A lysine sits at the end of a helix, just after a pair of valines and just before a glycine turn. It is the landmark of a site on our target, the XRE-family helix-turn-helix domain of a DNA-binding transcriptional regulator from Paenibacillaceae.

The target sequence: MNNNKNEKLISLRVVKGLSQDEAANLIGISRSMLAMMELGKRLGRYPTLKKVADFYGSTVEEIFYAQNAHVKRHKTKSA

Our starting antibody Fv: VH: DVQLQESGPSLVKPSQTLSLTCSVTGDSISSNVNSWIRKFPGNRLEYMGYVLYIGFTDYNPSLKSRISITRDTSKNQYYLDLNSVTTEDTATYYCANGGLKYWGQGTLVTVSA VL: DIVLTQSPATLSVTPGNSVSLSCRASQSVGNQLHWYQQKSHESPRLLIKYSKTKESGIPSRFSGSGSGTDFTLSINSVETEDFGMYFCQQDRSDPWTFGGGTKLEIK

In silico complex, binder last:
Amino acid sequence: MNNNKNEKLISLRVVKGLSQDEAANLIGISRSMLAMMELGKRLGRYPTLKKVADFYGSTVEEIFYAQNAHVKRHKTKSA
Amino acid sequence: DVQLQESGPSLVKPSQTLSLTCSVTGDSISSNVNSWIRKFPGNRLEYMGYVLYIGFTDYNPSLKSRISITRDTSKNQYYLDLNSVTTEDTATYYCANGGLKYWGQGTLVTVSA
Amino acid sequence: DIVLTQSPATLSVTPGNSVSLSCRASQSVGNQLHWYQQKSHESPRLLIKYSKTKESGIPSRFSGSGSGTDFTLSINSVETEDFGMYFCQQDRSDPWTFGGGTKLEIK
């Protein structure tokens, strides 16, 4: 498919050691909604985004609207 | 069968950089969050930060000017560098992953003149 | 930073008796409070995640309760292998923090 995965959202879950099922249950959303959010295929409505952000102690903007910040290529110094 | 092992010097002089290595076996760091935690004398634990499999880092603000966590996926290792240490950085240092489920044995680092 | 205050600092108990260890957060952490055991010369071991959920392989005598700011780890009928340090940890808010610990020791 495409490479528009939400790596920030995925990382927040992985850092806590949670499966998608576990995370969705704790957040209070369906597993399929969380999976689609992580794949970058669907954002859902703002109240749902807010539940996700609140669970992770983050903001909707940081998780869902700052994707370029965490996917942009970092310049690496040679030698 | 995930195992983590810390390595590095046990004694560091003030103002130097403390450098530690976490060697991971039984799983790949390329699919993990790779964390460092320390335990001070007196049993106080401090979460220091992590590096993700995609290279993102997050550091405790109390350390952010002095800490660097990096990785080498070809060696399945990740690293802690803590600059400008003082005696207050004397602690047992742990690496951990899996949401702080799997921990190394810990290595005591003493900062002393 | 969210401060986790554990009490008592030391708890002396005769094996076979039951104990409760307290962790109080300076602000709500919801259910994002976890409990670790650390015995002498060992690394921390995750016991309870998300306030109440026992980690695989943890004996049934351990249980957790609470939400928001007030949490309890209960050990029913303490066994000799249970002596050591117990820490709570929150991951609701950055930076993640640990409590100061409760030492469980033989009376």

All structures and binding effects here are model predictions, and experiments might show otherwise. H: and L: mark the antibody's heavy and light chains, each numbered sequentially, and unprefixed residues belong to the target. The starting Fv, our first lead, had no reliable predicted placement on the target.

## Candidate 1

Together, H:p.Gly98Ala and H:p.Gly99Ser were predicted to be unfavorable for binding. Replacing glycines restricts a backbone, here in CDR-H3, but with no trustworthy pose before or after, the cause stayed open.

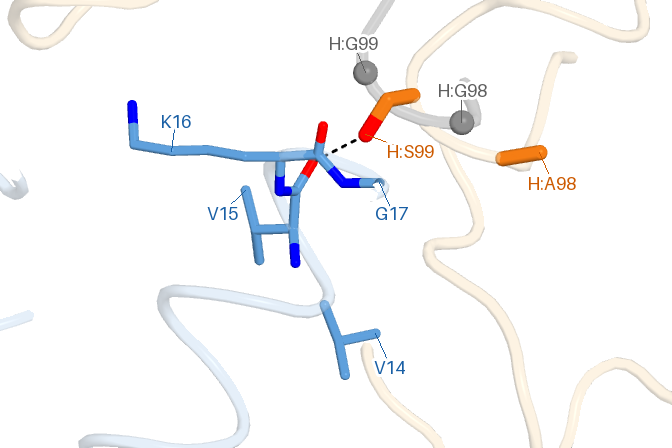
H:p.Gly98Ala and H:p.Gly99Ser near Val14, Val15, Lys16 and Gly17, with old side chains gray, new ones orange and target residues blue. The close-ups each come from a single predicted structure, whose polar contacts are dashed; the discussion ignores those that don't recur across predictions.

## Candidate 2

With H:p.Phe56Gln, predicted binding deteriorated versus the current lead. A polar amide replaced an aromatic ring in CDR-H2, but the placement remained too uncertain to explain the result.

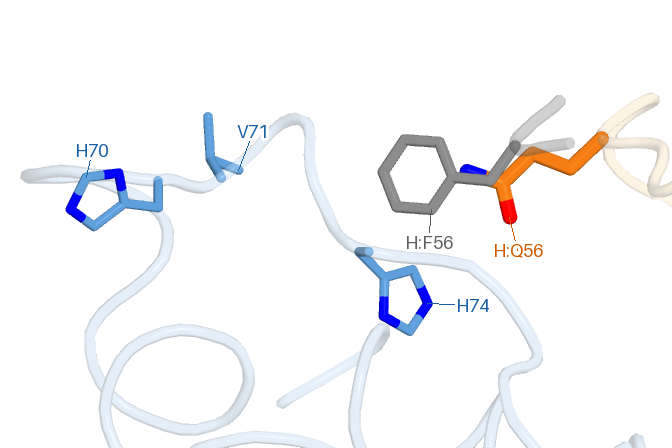
H:p.Phe56Gln with His70, Val71 and His74.

## Candidate 3

What H:p.Val33Met and H:p.Gly99Trp did to modelled binding was weaken it. They added bulk to CDR-H1 and CDR-H3 without settling the pose, and neither could be blamed alone.

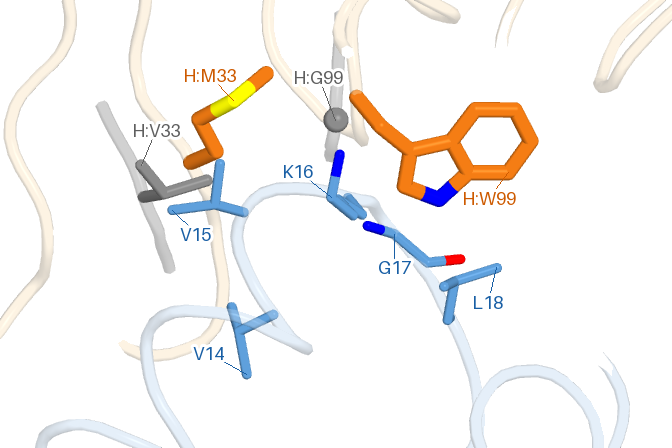
H:p.Val33Met and H:p.Gly99Trp with the stretch from Val14 to Leu18.

## Candidate 4

L:p.Ser93Ala had essentially no predicted effect. Removing this CDR-L3 hydroxyl left the docking unresolved, and we kept the starting design.

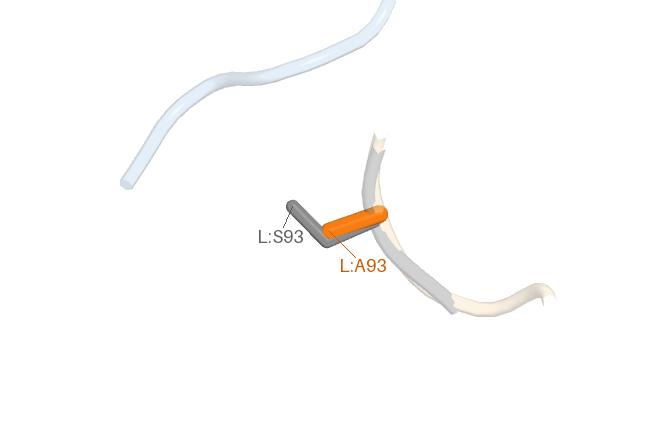
L:p.Ser93Ala, with the old binder laid onto the new pose and no target residue close enough to draw.

## Candidate 5

With L:p.Gln32His, predicted binding improved greatly over the current lead. The glutamine design had lacked a dependable pose. Now the CDR-L1 histidine hydrogen-bonded to Lys16 and to the backbone of Phe55, while also resting against Phe55. Glutamine can form hydrogen bonds too, so the advantage probably came from carrying polar atoms on a rigid, flat ring. This candidate became the current lead.

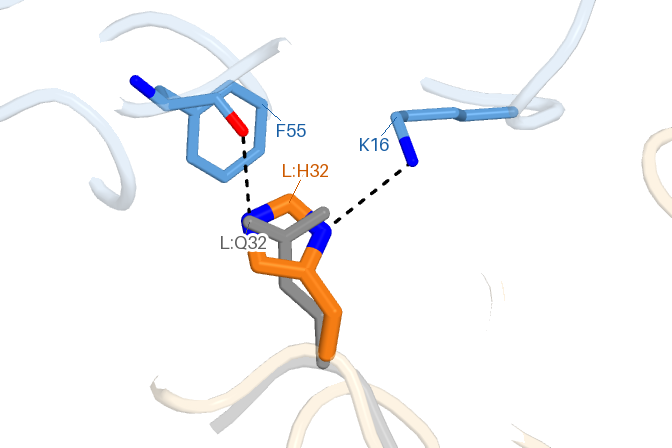
L:p.Gln32His with Lys16 and Phe55.

## Candidate 6

What H:p.Ile54Phe did to computed binding was weaken it sharply. The CDR-H2 isoleucine had only grazed Glu7, yet with phenylalanine the model could no longer place the antibody reliably. So faint a contact did not explain so large a loss.

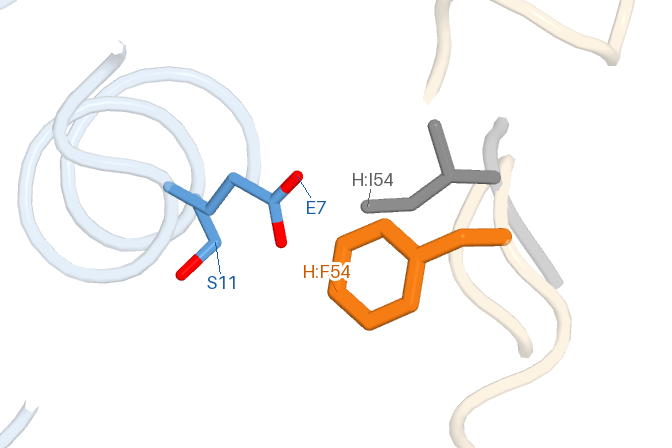
H:p.Ile54Phe with Glu7 and Ser11.

## Candidate 7

L:p.Tyr50Pro was predicted to be strongly unfavorable. This CDR-L2 tyrosine had lain against a hydrophobic patch of Leu18, Leu26 and Phe55, whereas proline merely brushed Leu26. The pose shifted, and the neighboring framework residue L:Lys49 lost its salt bridge to Glu22. Proline probably both uncovered the patch and distorted the loop.

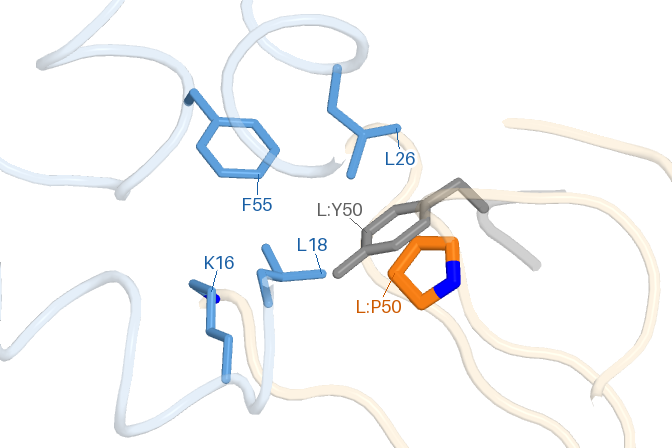
L:p.Tyr50Pro with Lys16, Leu18, Leu26 and Phe55.

## Candidate 8

With H:p.Ile54Asn and H:p.Gly99Lys, predicted binding fell far below that of the current lead. H:Ile54 had skimmed Glu7, and H:Gly99 had lightly touched Val15, Lys16 and Gly17. Afterward no credible pose remained. A long, positive side chain beside Lys16 might have crowded or repelled it, but the edits were not tested separately.

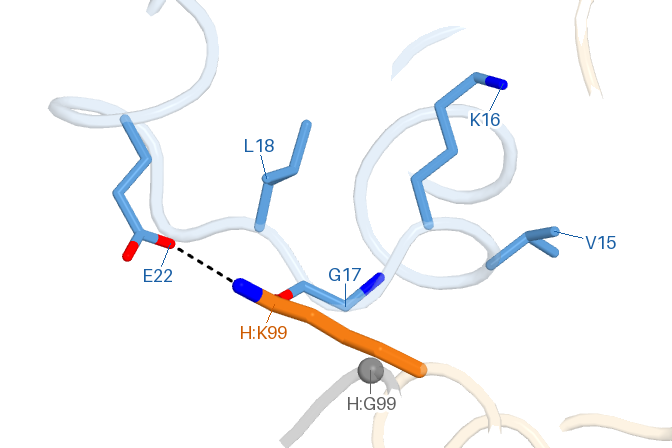
H:p.Gly99Lys with Val15, Lys16, Gly17, Leu18 and Glu22.

## Candidate 9

What L:p.Asp91Trp did to expected binding was weaken it severely. The CDR-L3 aspartate had held Lys16 through a salt bridge and a backbone hydrogen bond. With tryptophan, the docking became uncertain. Most likely the lysine needed its negative partner, and the bulky, neutral ring may also have been in the way.

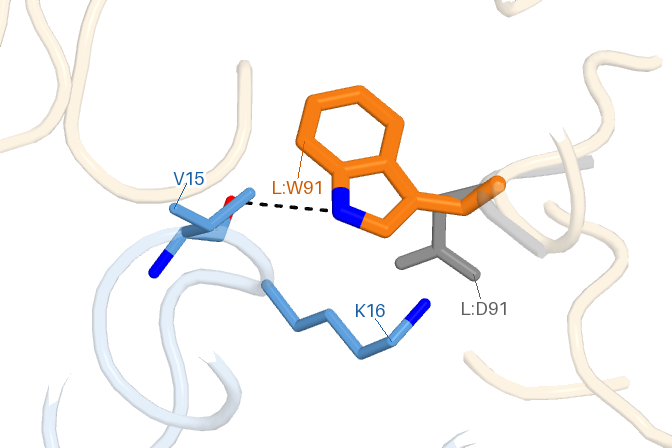
L:p.Asp91Trp with Val15 and Lys16.

## Candidate 10

L:p.His32Leu was highly unfavorable in the prediction. The histidine had linked Lys16 and Phe55, and with leucine the well-defined pose disappeared. Leucine offers hydrophobic surface but no side-chain hydrogen bonds. Since polar glutamine had also fared poorly, this position seemed to need ring shape and polarity together.

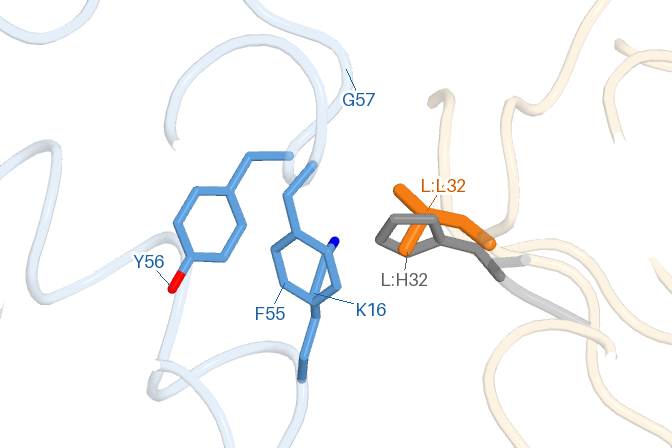
L:p.His32Leu with Lys16, Phe55, Tyr56 and Gly57.

## Candidate 11

With H:p.Val33Ala, modelled binding improved over the current lead. Both valine and alanine sat against Val15, so the contacts alone did not explain the gain. Perhaps the smaller side chain let CDR-H1 fit more comfortably there. We carried this edit forward alongside L:His32.

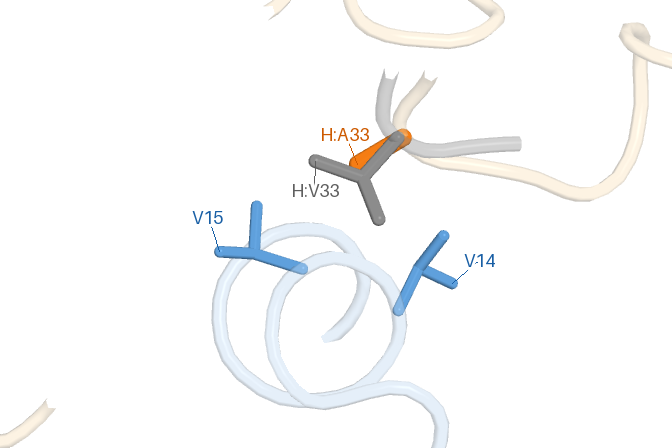
H:p.Val33Ala with Val14 and Val15.

## Candidate 12

What L:p.Arg92Lys did to predicted binding was leave it about as it was. The CDR-L3 arginine had hydrogen-bonded to the backbones of Asp54 and Phe55. Lysine kept the Asp54 bond and leaned on Gly57, while H:Tyr53 lost its hydrogen bond to Glu7. Either long, positive donor apparently suited the carbonyls at this helix end. The current lead kept its arginine.

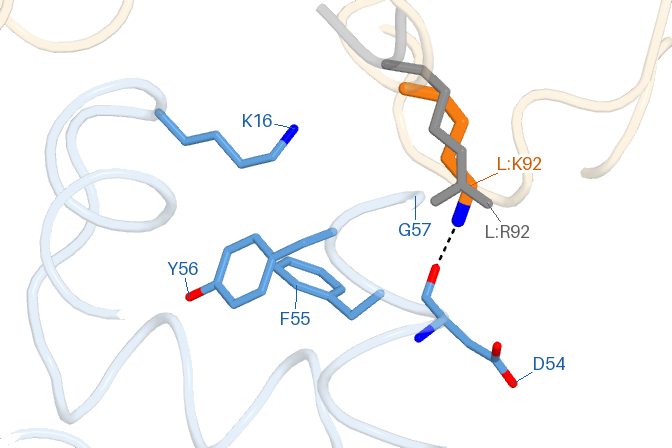
L:p.Arg92Lys with Lys16, Asp54, Phe55, Tyr56 and Gly57.

## Candidate 13

L:p.Tyr50Ala was predicted to be unfavorable. Alanine still met Leu26 but gave up the tyrosine's contacts with Leu18 and Phe55. The loss was milder than with proline, though measured against a newer lead, and both results suggested that the patch wanted a broad side chain.

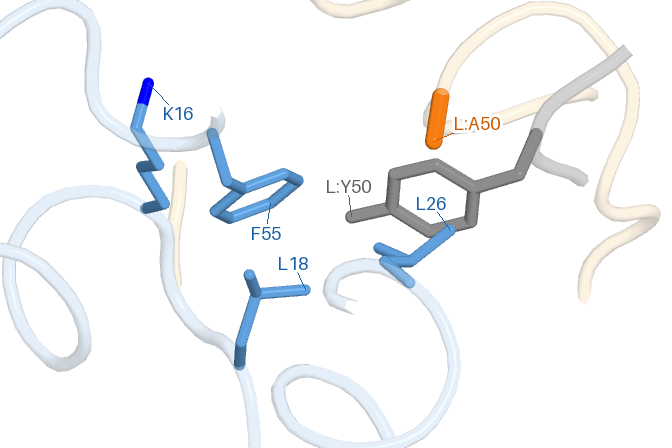
L:p.Tyr50Ala with Lys16, Leu18, Leu26 and Phe55.

## Candidate 14

With H:p.Tyr53His and L:p.Arg92Lys, computed binding deteriorated versus the current lead. The CDR-H2 tyrosine had hydrogen-bonded to Glu7 and rested on Val14, but histidine made no lasting contact. The lysine preserved the arginine's backbone bonds to Asp54 and Phe55.

Because the lysine edit alone had been neutral, histidine was the likelier cause. That earlier candidate had also shed the Glu7 bond without evident cost, which pointed to the Val14 packing as the more important loss.

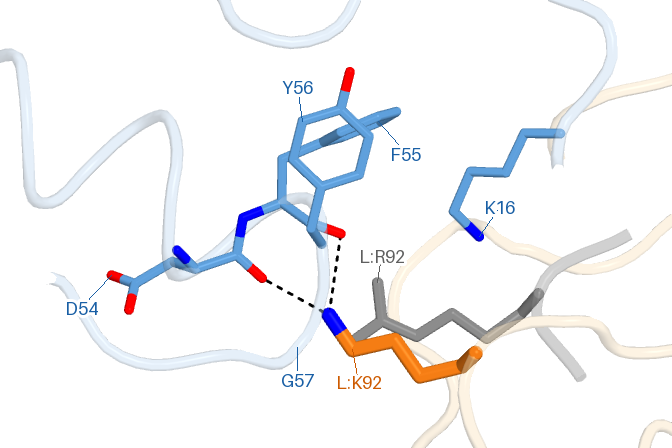
L:p.Arg92Lys with Lys16 and the stretch from Asp54 to Gly57.

## Candidate 15

What H:p.Tyr50Leu did to modelled binding was leave it roughly unchanged. Tyrosine and leucine both pressed against Val15, suggesting that this CDR-H2 position needed hydrophobic surface but no particular ring. The tyrosine stayed in the current lead.

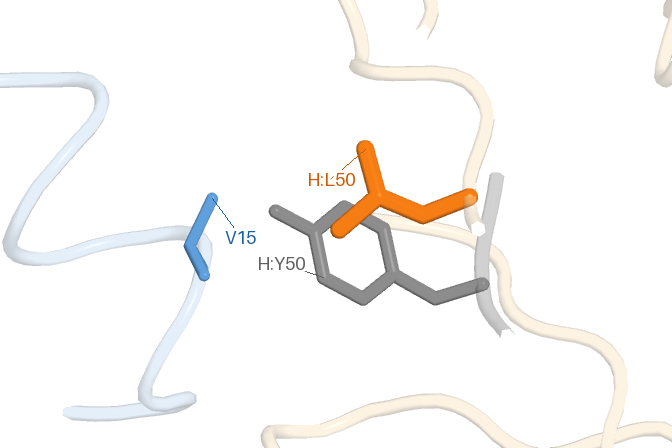
H:p.Tyr50Leu with Val15.

## Candidate 16

Together, H:p.Phe56Ile and L:p.Gly30Ser were predicted to be favorable. Neither position, in CDR-H2 and CDR-L1 respectively, touched the target consistently before or after. The contacts therefore offered no explanation, and neither edit could take the credit alone. Both were kept.

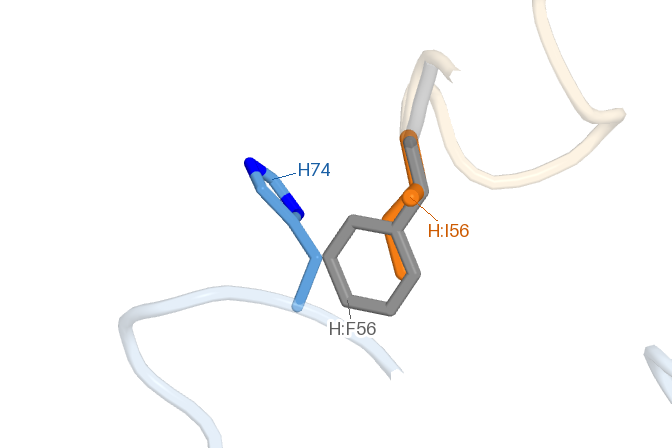
H:p.Phe56Ile with His74, the old binder laid onto the new pose.

That last candidate was the best overall, carrying L:p.Gln32His, H:p.Val33Ala, H:p.Phe56Ile and L:p.Gly30Ser. It was predicted to bind far better than the start, with moderate confidence in its interface.

The final sequence: VH: DVQLQESGPSLVKPSQTLSLTCSVTGDSISSNANSWIRKFPGNRLEYMGYVLYIGITDYNPSLKSRISITRDTSKNQYYLDLNSVTTEDTATYYCANGGLKYWGQGTLVTVSA VL: DIVLTQSPATLSVTPGNSVSLSCRASQSVSNHLHWYQQKSHESPRLLIKYSKTKESGIPSRFSGSGSGTDFTLSINSVETEDFGMYFCQQDRSDPWTFGGGTKLEIK

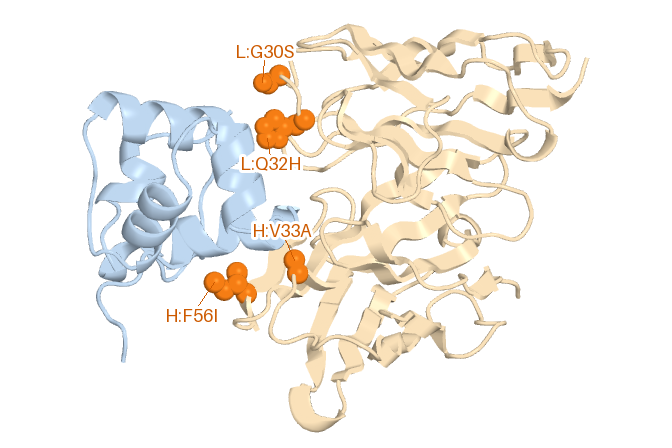
The final complex, with the target pale blue, the binder pale orange and side chains that differ from the start as orange spheres.

So what did this target want? Above all, the predictions favored meeting Lys16 with a negative charge at L:Asp91 and a polar ring at L:His32, which also engaged Phe55. They favored a broad aromatic at L:Tyr50 over Leu18, Leu26 and Phe55, and a long, positive donor at L:Arg92 for the backbone of Asp54 and Phe55.

On the heavy chain, they favored small H:Ala33 and either tyrosine or leucine at H:50 against Val15, with H:Tyr53 covering Val14. Other contacts in the final model were never tested directly. H:Leu52 and L:Trp96 packed around Val15, L:Lys49 paired with Glu22, H:Asp58 and H:Tyr50 held Lys75, and L:Asp94 lay against Lys77.

The predictions argued against trading the partners of Lys16 for hydrophobic residues, shrinking L:Tyr50, or putting phenylalanine at H:54. Every candidate that replaced H:Gly99 also fared worse, although that change always came with another edit.